Substitutions in a minibinder against a bacterial nucleoside 2-deoxyribosyltransferase

The starting design was a 71-residue helical minibinder, modelled with its second and fourth helices lying against a bacterial nucleoside 2-deoxyribosyltransferase.

Target sequence: MKVYLSGPIENAINDGADWRKEITQWLKTRLGHDVFDPVIETRNIIEKYNAAEFRLLKKTNPVQYKKIFKDIIKVDLNAVVHDCDYLIVKWDESVFKGGGTHGEVTIAHWFNKPIFLVNFLSIEDVSSWIFSCADHFVNDFDDLKIKLEEMYSE

Starting binder sequence: SIEEDIRVLGSLPRDSPEYKRLRARLWMALVNLMGDDAAIDRLAAPFFSPKQRARIREWRREYNARLAAAQ

Co-folded model of the target and the binder:
Amino acid sequence: MKVYLSGPIENAINDGADWRKEITQWLKTRLGHDVFDPVIETRNIIEKYNAAEFRLLKKTNPVQYKKIFKDIIKVDLNAVVHDCDYLIVKWDESVFKGGGTHGEVTIAHWFNKPIFLVNFLSIEDVSSWIFSCADHFVNDFDDLKIKLEEMYSE
Amino acid sequence: SIEEDIRVLGSLPRDSPEYKRLRARLWMALVNLMGDDAAIDRLAAPFFSPKQRARIREWRREYNARLAAAQ
Repeated sequence: MKVYLSGPIENAINDGADWRKEITQWLKTRLGHDVFDPVIETRNIIEKYNAAEFRLLKKTNPVQYKKIFKDIIKVDLNAVVHDCDYLIVKWDESVFKGGGTHGEVTIAHWFNKPIFLVNFLSIEDVSSWIFSCADHFVNDFDDLKIKLEEMYSE
Repeated sequence: SIEEDIRVLGSLPRDSPEYKRLRARLWMALVNLMGDDAAIDRLAAPFFSPKQRARIREWRREYNARLAAAQ
């Protein structure tokens, strides 16, 4: 089993890398599941293009920024559709300024990938679109771990 | 569709990666499916142990409680 770790990146504290690193260790150790971490893959793509100060590039060279970001989108969506068996989605206030998480959830739903949504908002604040795409809601990562063990450990 | 997933699962080796992936998808589909628990349990019985079916029922209760709280 391989999981895609969806959630806010550019509007999240430390690109949302800390929770992805922690859950990756747990998934590999407890369940033997492989992980696609889009934070790591984004950094690899940025290094490939030698794009120092990538976040400033949106202002300073928007044509080059868009070119690099299209490769990030392509790699991430290819992983959701072709490489991963299910999604874990962190859903918090940082999603409101971005669109990548919405796109990943939508594509995962369209391709019938199981979606676990770790929801940090009230249910009324989750859009009807995301609410309908998500297969299972959990309140925190501890609850997520219990559910994943119940489903995948037998 | 759930019906298609059930048909394909019935034809796959139980230890195959494909079986395990599709069975996990069926679990989530049964949790979300409208209907009474007895009907859902009958759909689950070929693929899930009694312990696993009890877990699916528990997940269904939690899901339905979450939907009710959204009111």

From helix 2, the binder's A24, W27 and M28 rested around the target's M151 and Y152. From helix 4, W59 lay between the target's helix residues K147 and M151 and its strand residues F116 and H136, while L67 and A70 reached the target's F131 and I123. Every structure and binding effect here was computed, not measured in an experiment.

The first candidate was Q52→M in helix 4, and the predicted binding verdict was steady. Glutamine had hydrogen-bonded to the target's E154, whereas methionine only leaned against it. The binder's S49 picked up a bond to E154, perhaps compensating, and its R55 traded a backbone hydrogen bond to the target's E150 for a salt bridge. The starting design stayed.

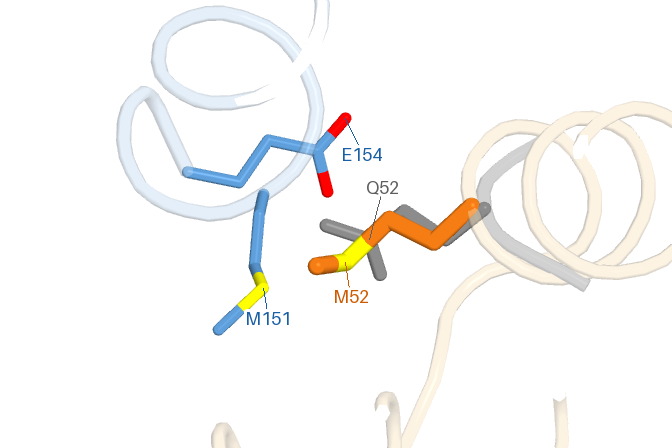
Q52→M beside the target's M151 and E154, with the old side chain gray, the new one orange and target residues blue. Here and below, any dashes link polar atoms that lie close in one sampled model; the text goes by what most predictions agree on, which may be fewer bonds.

With R21→K and W59→M together, predicted affinity fell sharply. R21 had formed a salt bridge with the target's D85, and W59 had combined broad packing with a hydrogen bond to the target's E150. The variant could not be placed reliably. Lysine keeps the charge while methionine lacks the ring and its NH, so W59→M was the likelier, though unproven, cause.

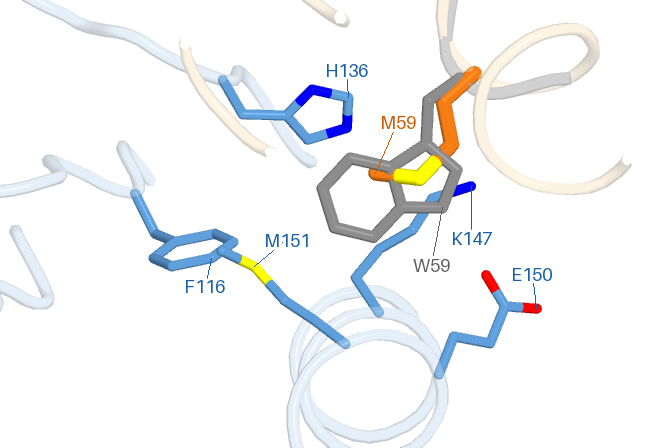
W59→M, overlaid on the earlier pose, among the target's F116, H136, K147, E150 and M151.

For A24→K with L67→I, the computed call was much weaker binding than the starting design. A24 had touched the target's Y152 and L67 its F131, and no trustworthy complex emerged. A charged lysine may suit that nonpolar spot poorly, or isoleucine may have been the wrong shape for F131.

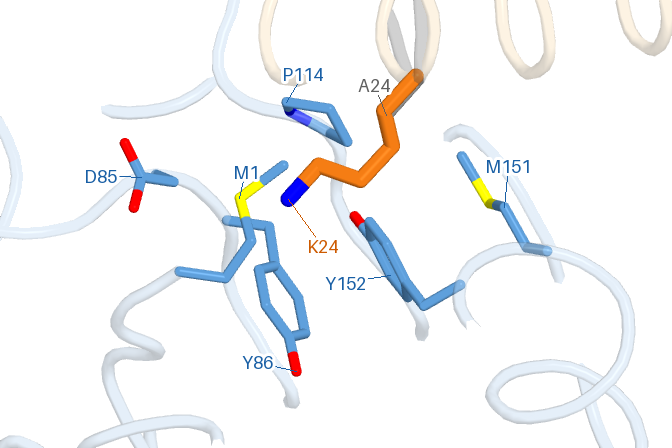
A24→K, overlaid on the earlier pose, near the target's M1, M151 and Y152.

The verdict on E62→I plus L67→V, both in helix 4, was a large predicted loss. Isoleucine could not replace E62's salt bridge to the target's K147, and valine has less reach than the leucine that met the target's F131. The binding mode became uncertain, and either change could have been responsible.

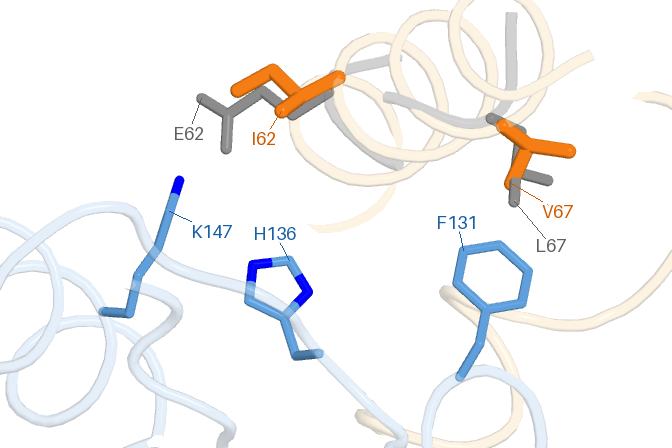
E62→I and L67→V, overlaid on the earlier pose, with the target's F131, H136 and K147.

With A24→P and R55→Q, expected affinity rose. Proline kept alanine's contact with the target's Y152 and added M1 and M151, plausibly because its compact, nonpolar ring filled more of that corner. Q55 still lay against the target's E150, without arginine's backbone hydrogen bond. The binder's R25 also gained contact with the target's P114, and its W27 with E150. Neither substitution was tested alone, and both went into the new best design so far.

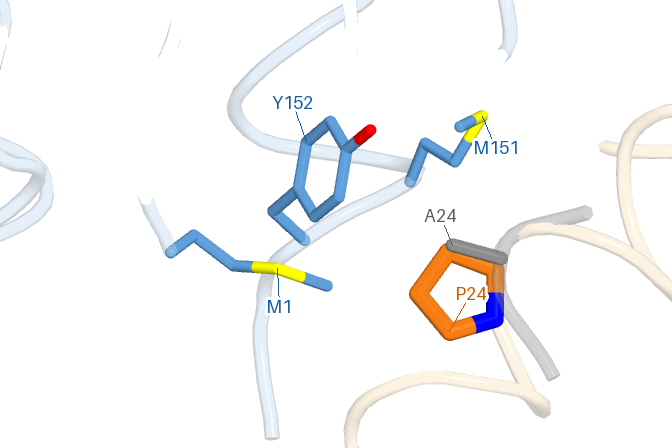
A24→P beside the target's M1, M151 and Y152.

I6→A with M28→I drew a call of improved predicted binding over that design. Position 6, in helix 1, had no lasting target contact in either form. I28 kept methionine's packing against the target's F116, D135 and M151 but lost H136, and the binder's E62 now sat near the target's like-charged D143. These contacts did not explain the gain, though a stiffer hydrophobic side chain at 28 might have fitted better. Both substitutions were carried forward.

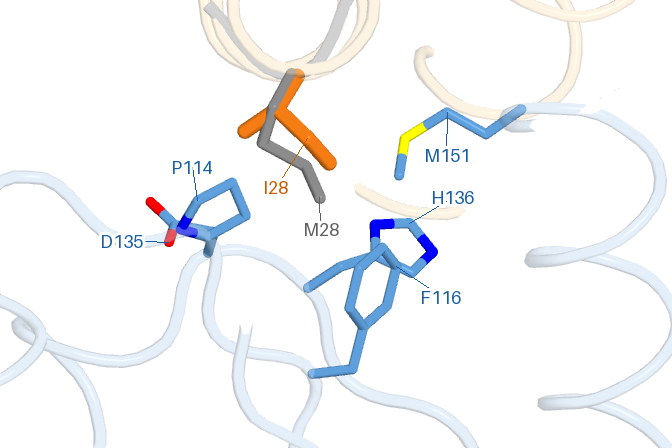
M28→I among the target's P114, F116, D135, H136 and M151.

The predicted verdict for K20→R with E62→Q was far worse. Either residue at binder position 20 only grazed the target's M1. Q62 escaped the like-charge pairing with the target's D143, but its salt bridge to K147 became a neutral hydrogen bond. That suggested the attraction mattered more than the repulsion, although K20→R could have contributed.

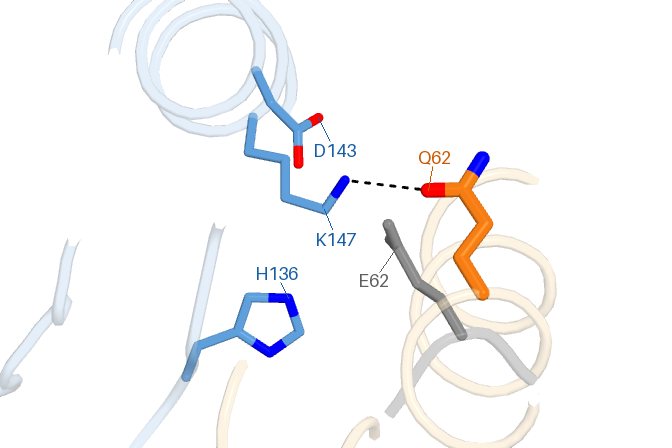
E62→Q with the target's H136, D143 and K147.

With R23→A alone, modelled affinity dropped steeply. This helix 2 arginine had only brushed the target's S153, yet without it the binder had no dependable placement. So slight a contact did not account for the loss.

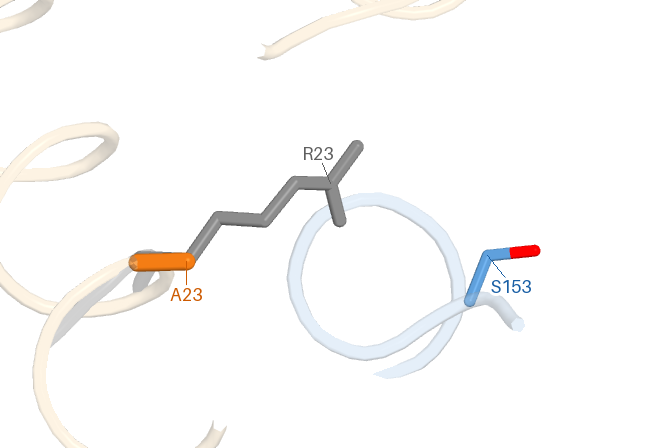
R23→A, overlaid on the earlier pose, near the target's S153.

For V8→I, the computed call was unchanged relative to the best design so far. Neither side chain at this helix 1 position engaged the target consistently. The binder's R25 recovered a hydrogen bond to the backbone of the target's N112, with no evident benefit, and V8 stayed.

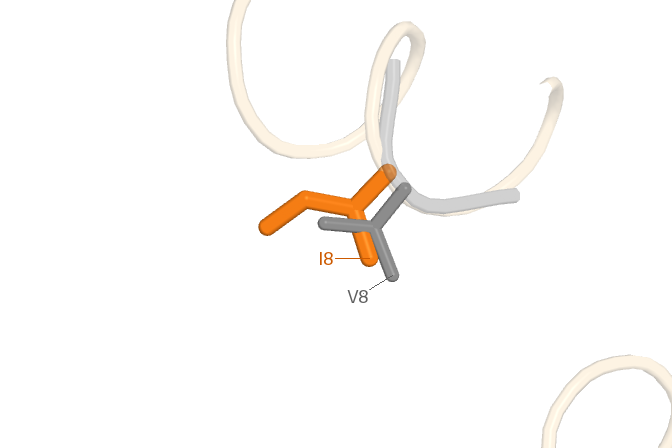
V8→I, with no target residue close enough to draw.

The verdict on W27→K plus W59→T was much poorer predicted binding. Both tryptophans had covered the target's M151 and touched E150, one from each binding helix. Lysine is thin and charged and threonine is small, so the loss of nonpolar surface probably explained why no convincing complex formed.

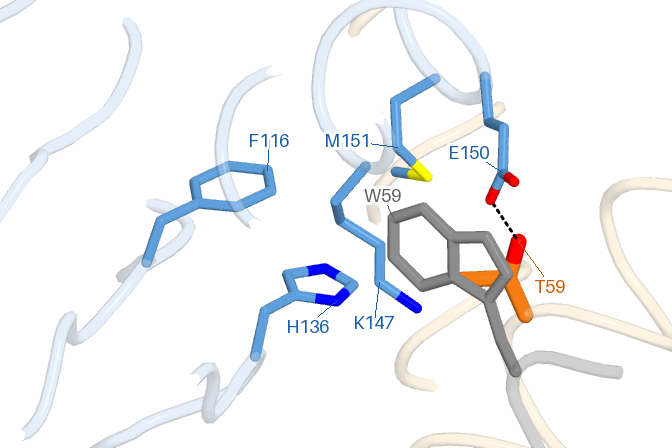
W59→T among the target's F116, H136, K147, E150 and M151.

With W59→Y and R66→I, expected affinity fell a long way. In the best design so far, R66 rested on the target's I123 and F137, bonded to the F137 backbone and formed a salt bridge with D143. Isoleucine could make neither polar interaction, while tyrosine offered a smaller ring than W59 and a differently placed donor. The pose was unresolved, as was each substitution's share of the loss.

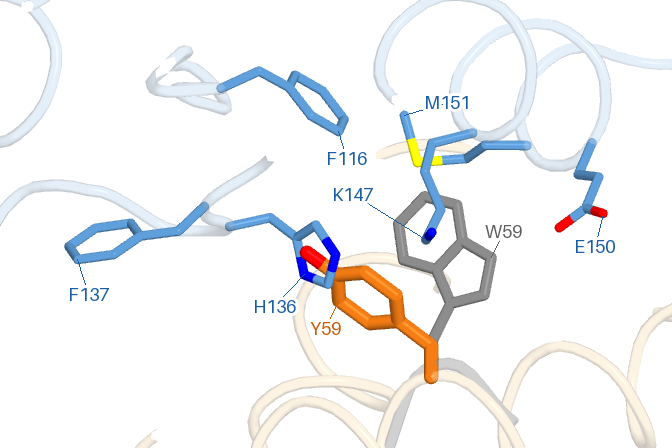
W59→Y, overlaid on the earlier pose, among the target's F116, H136, F137, K147, E150 and M151.

I40→V left the predicted binding call about where it was. This helix 3 position made no sustained target contact before or after, so trimming a carbon apparently mattered little. I40 was retained.

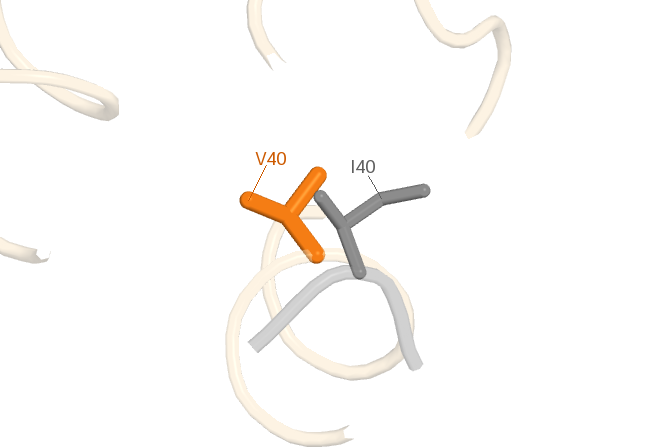
I40→V, with no target residue near enough to show.

For E62→Y on its own, the computed verdict was far worse. Tyrosine removed the charge paired with the target's K147, and the binder lost its well-defined position. Bulk may have played a part, but the isoleucine, glutamine and tyrosine candidates all lacked that carboxylate and all fared badly.

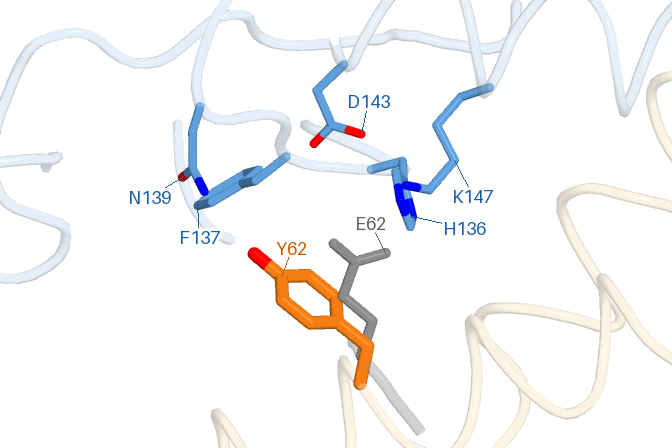
E62→Y, overlaid on the earlier pose, near the target's H136, D143 and K147.

With R25→L and Q55→D, predicted affinity fell heavily. R25 had lain on the target's P114, close to the like-charged K113, and Q55 on the target's E150. No reliable pose remained. Aspartate may have been repelled by E150, where arginine and glutamine had both been accepted, but the leucine could not be ruled out.

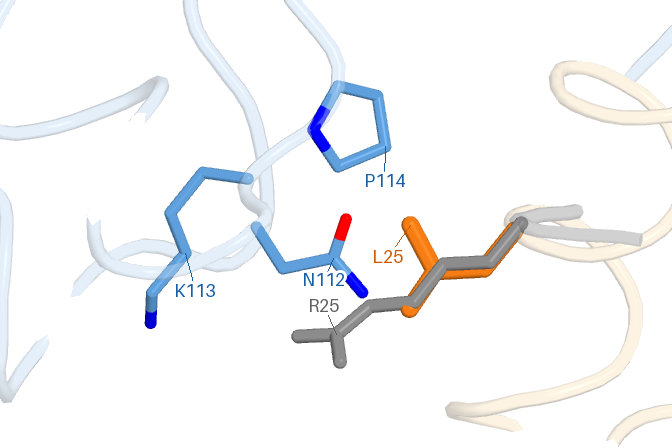
R25→L, overlaid on the earlier pose, beside the target's N112, K113 and P114.

The call on R66→T alone was stronger predicted binding. Threonine preserved the packing on the target's I123 and F137 while giving up the backbone hydrogen bond and the D143 salt bridge. The binder's E62 also no longer sat close to D143. Relief of that repulsion may have helped, and arginine's polar contacts were evidently dispensable here. This became the best design so far.

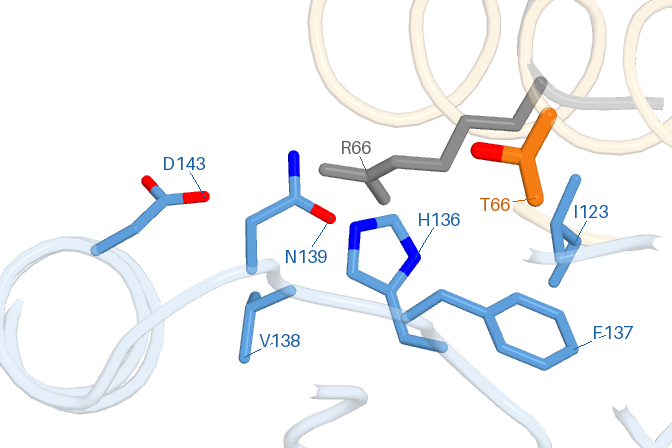
R66→T among the target's I123, H136, F137 and D143.

The modelled verdict for V31→I with A70→V was worse. Binder residue 31 still only skimmed the target's H136, and V70 met the target's I123 and F131 just as alanine had. The contacts gave no clear reason, though both changes added bulk and a branch near the backbone is less favorable than alanine in a helix.

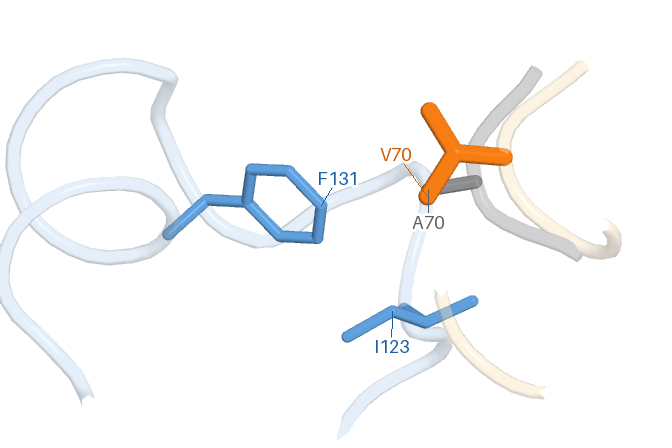
A70→V against the target's I123 and F131.

With Y63→R and T66→V, expected affinity held level. Arginine lost tyrosine's contact with the target's F137, valine matched threonine's packing on I123 and F137, and the binder's E62 gained a hydrogen bond to the target's H136. Neither the ring at 63 nor the hydroxyl at 66 seemed essential, unless the effects offset each other. The pair was not adopted.

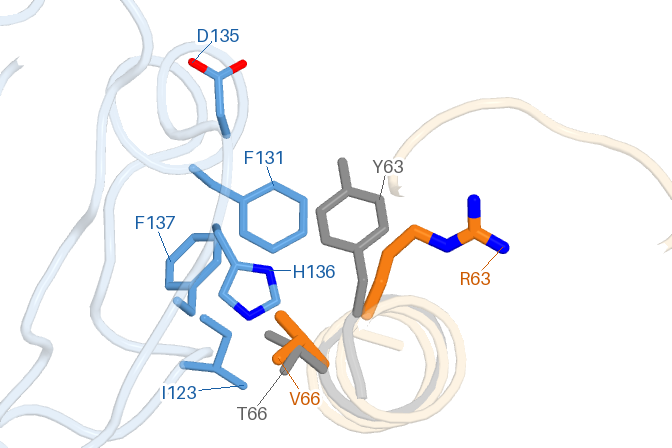
T66→V and Y63→R near the target's I123, F131, H136 and F137.

For W27→F with M34→E, the predicted call was greatly weakened. W27 had spanned the target's E150 and M151, while M34, in a binder loop, had no regular target contact. The variant found no credible placement. A smaller ring may have covered too little, or the new charge may have disturbed the binder itself.

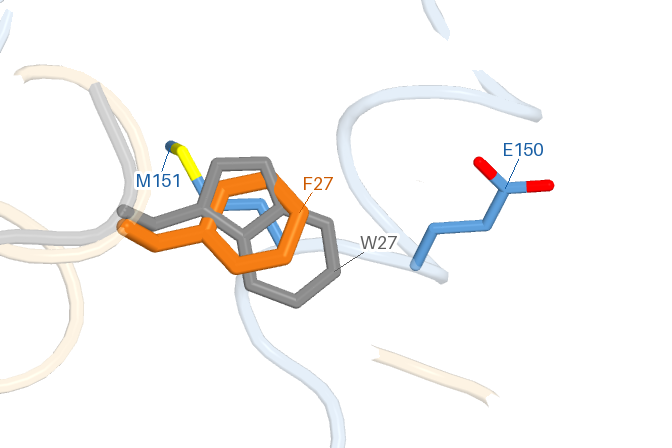
W27→F, overlaid on the earlier pose, beside the target's E150 and M151.

The verdict on P24→R plus A70→V was a severe predicted loss. P24 had nestled against the target's M1, M151 and Y152, and A70 against I123 and F131, but the variant's position was uncertain. A70→V had appeared in a milder loss already, so arginine may, like lysine before it, have been too long and polar for position 24.

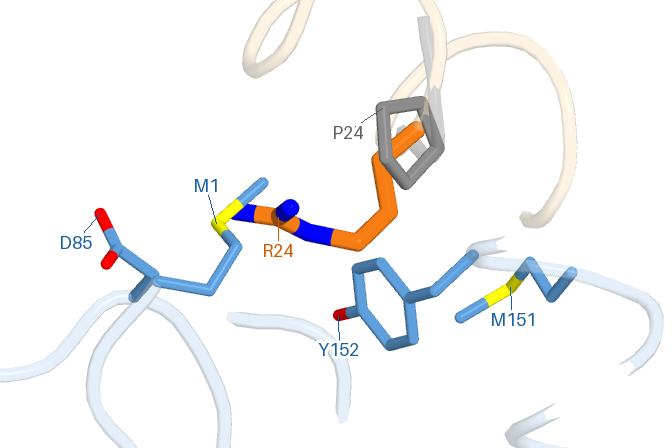
P24→R, overlaid on the earlier pose, near the target's M1, D85, M151 and Y152.

The best design overall carried I6→A, A24→P, M28→I, R55→Q and R66→T. It had a confidently modelled interface and far better predicted binding than the start.

Final binder sequence: SIEEDARVLGSLPRDSPEYKRLRPRLWIALVNLMGDDAAIDRLAAPFFSPKQRAQIREWRREYNATLAAAQ

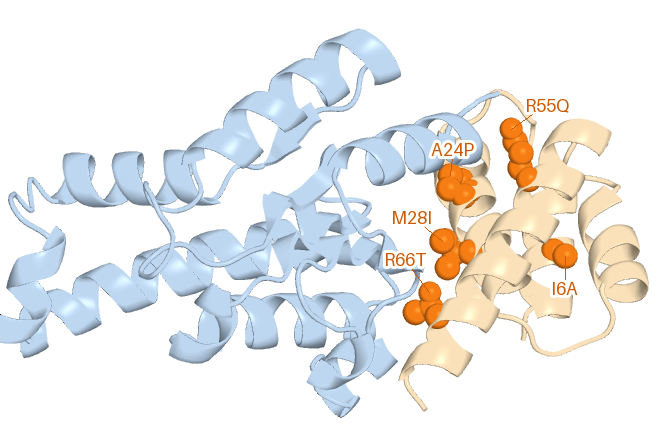
The final complex, with the target pale blue, the binder pale orange and side chains that differ from the start as orange spheres.

For this target, the predictions favored nonpolar coverage around its M151 and F116: a compact proline at binder position 24, isoleucine at 28, and tryptophans at 27 and 59, with W59 also hydrogen-bonding to the target's E150. They favored glutamate at 62 facing the target's K147, and a short branched residue, threonine or perhaps valine, at 66 against its I123 and F137. Leucine at 67 and alanine at 70 suited the target's F131 and I123. Around the edge, the best design used N32 and Q52 to bond to the target's backbone and a neutral Q55 beside E150.

The predictions argued against losing the charge at 62 or removing R23, whose role remained unexplained. They also disfavored long basic residues at 24, replacing either interface tryptophan, an acid at 55, branching near the backbone at 67 and extra bulk at 70, though each of those lessons came from paired substitutions and was less certain.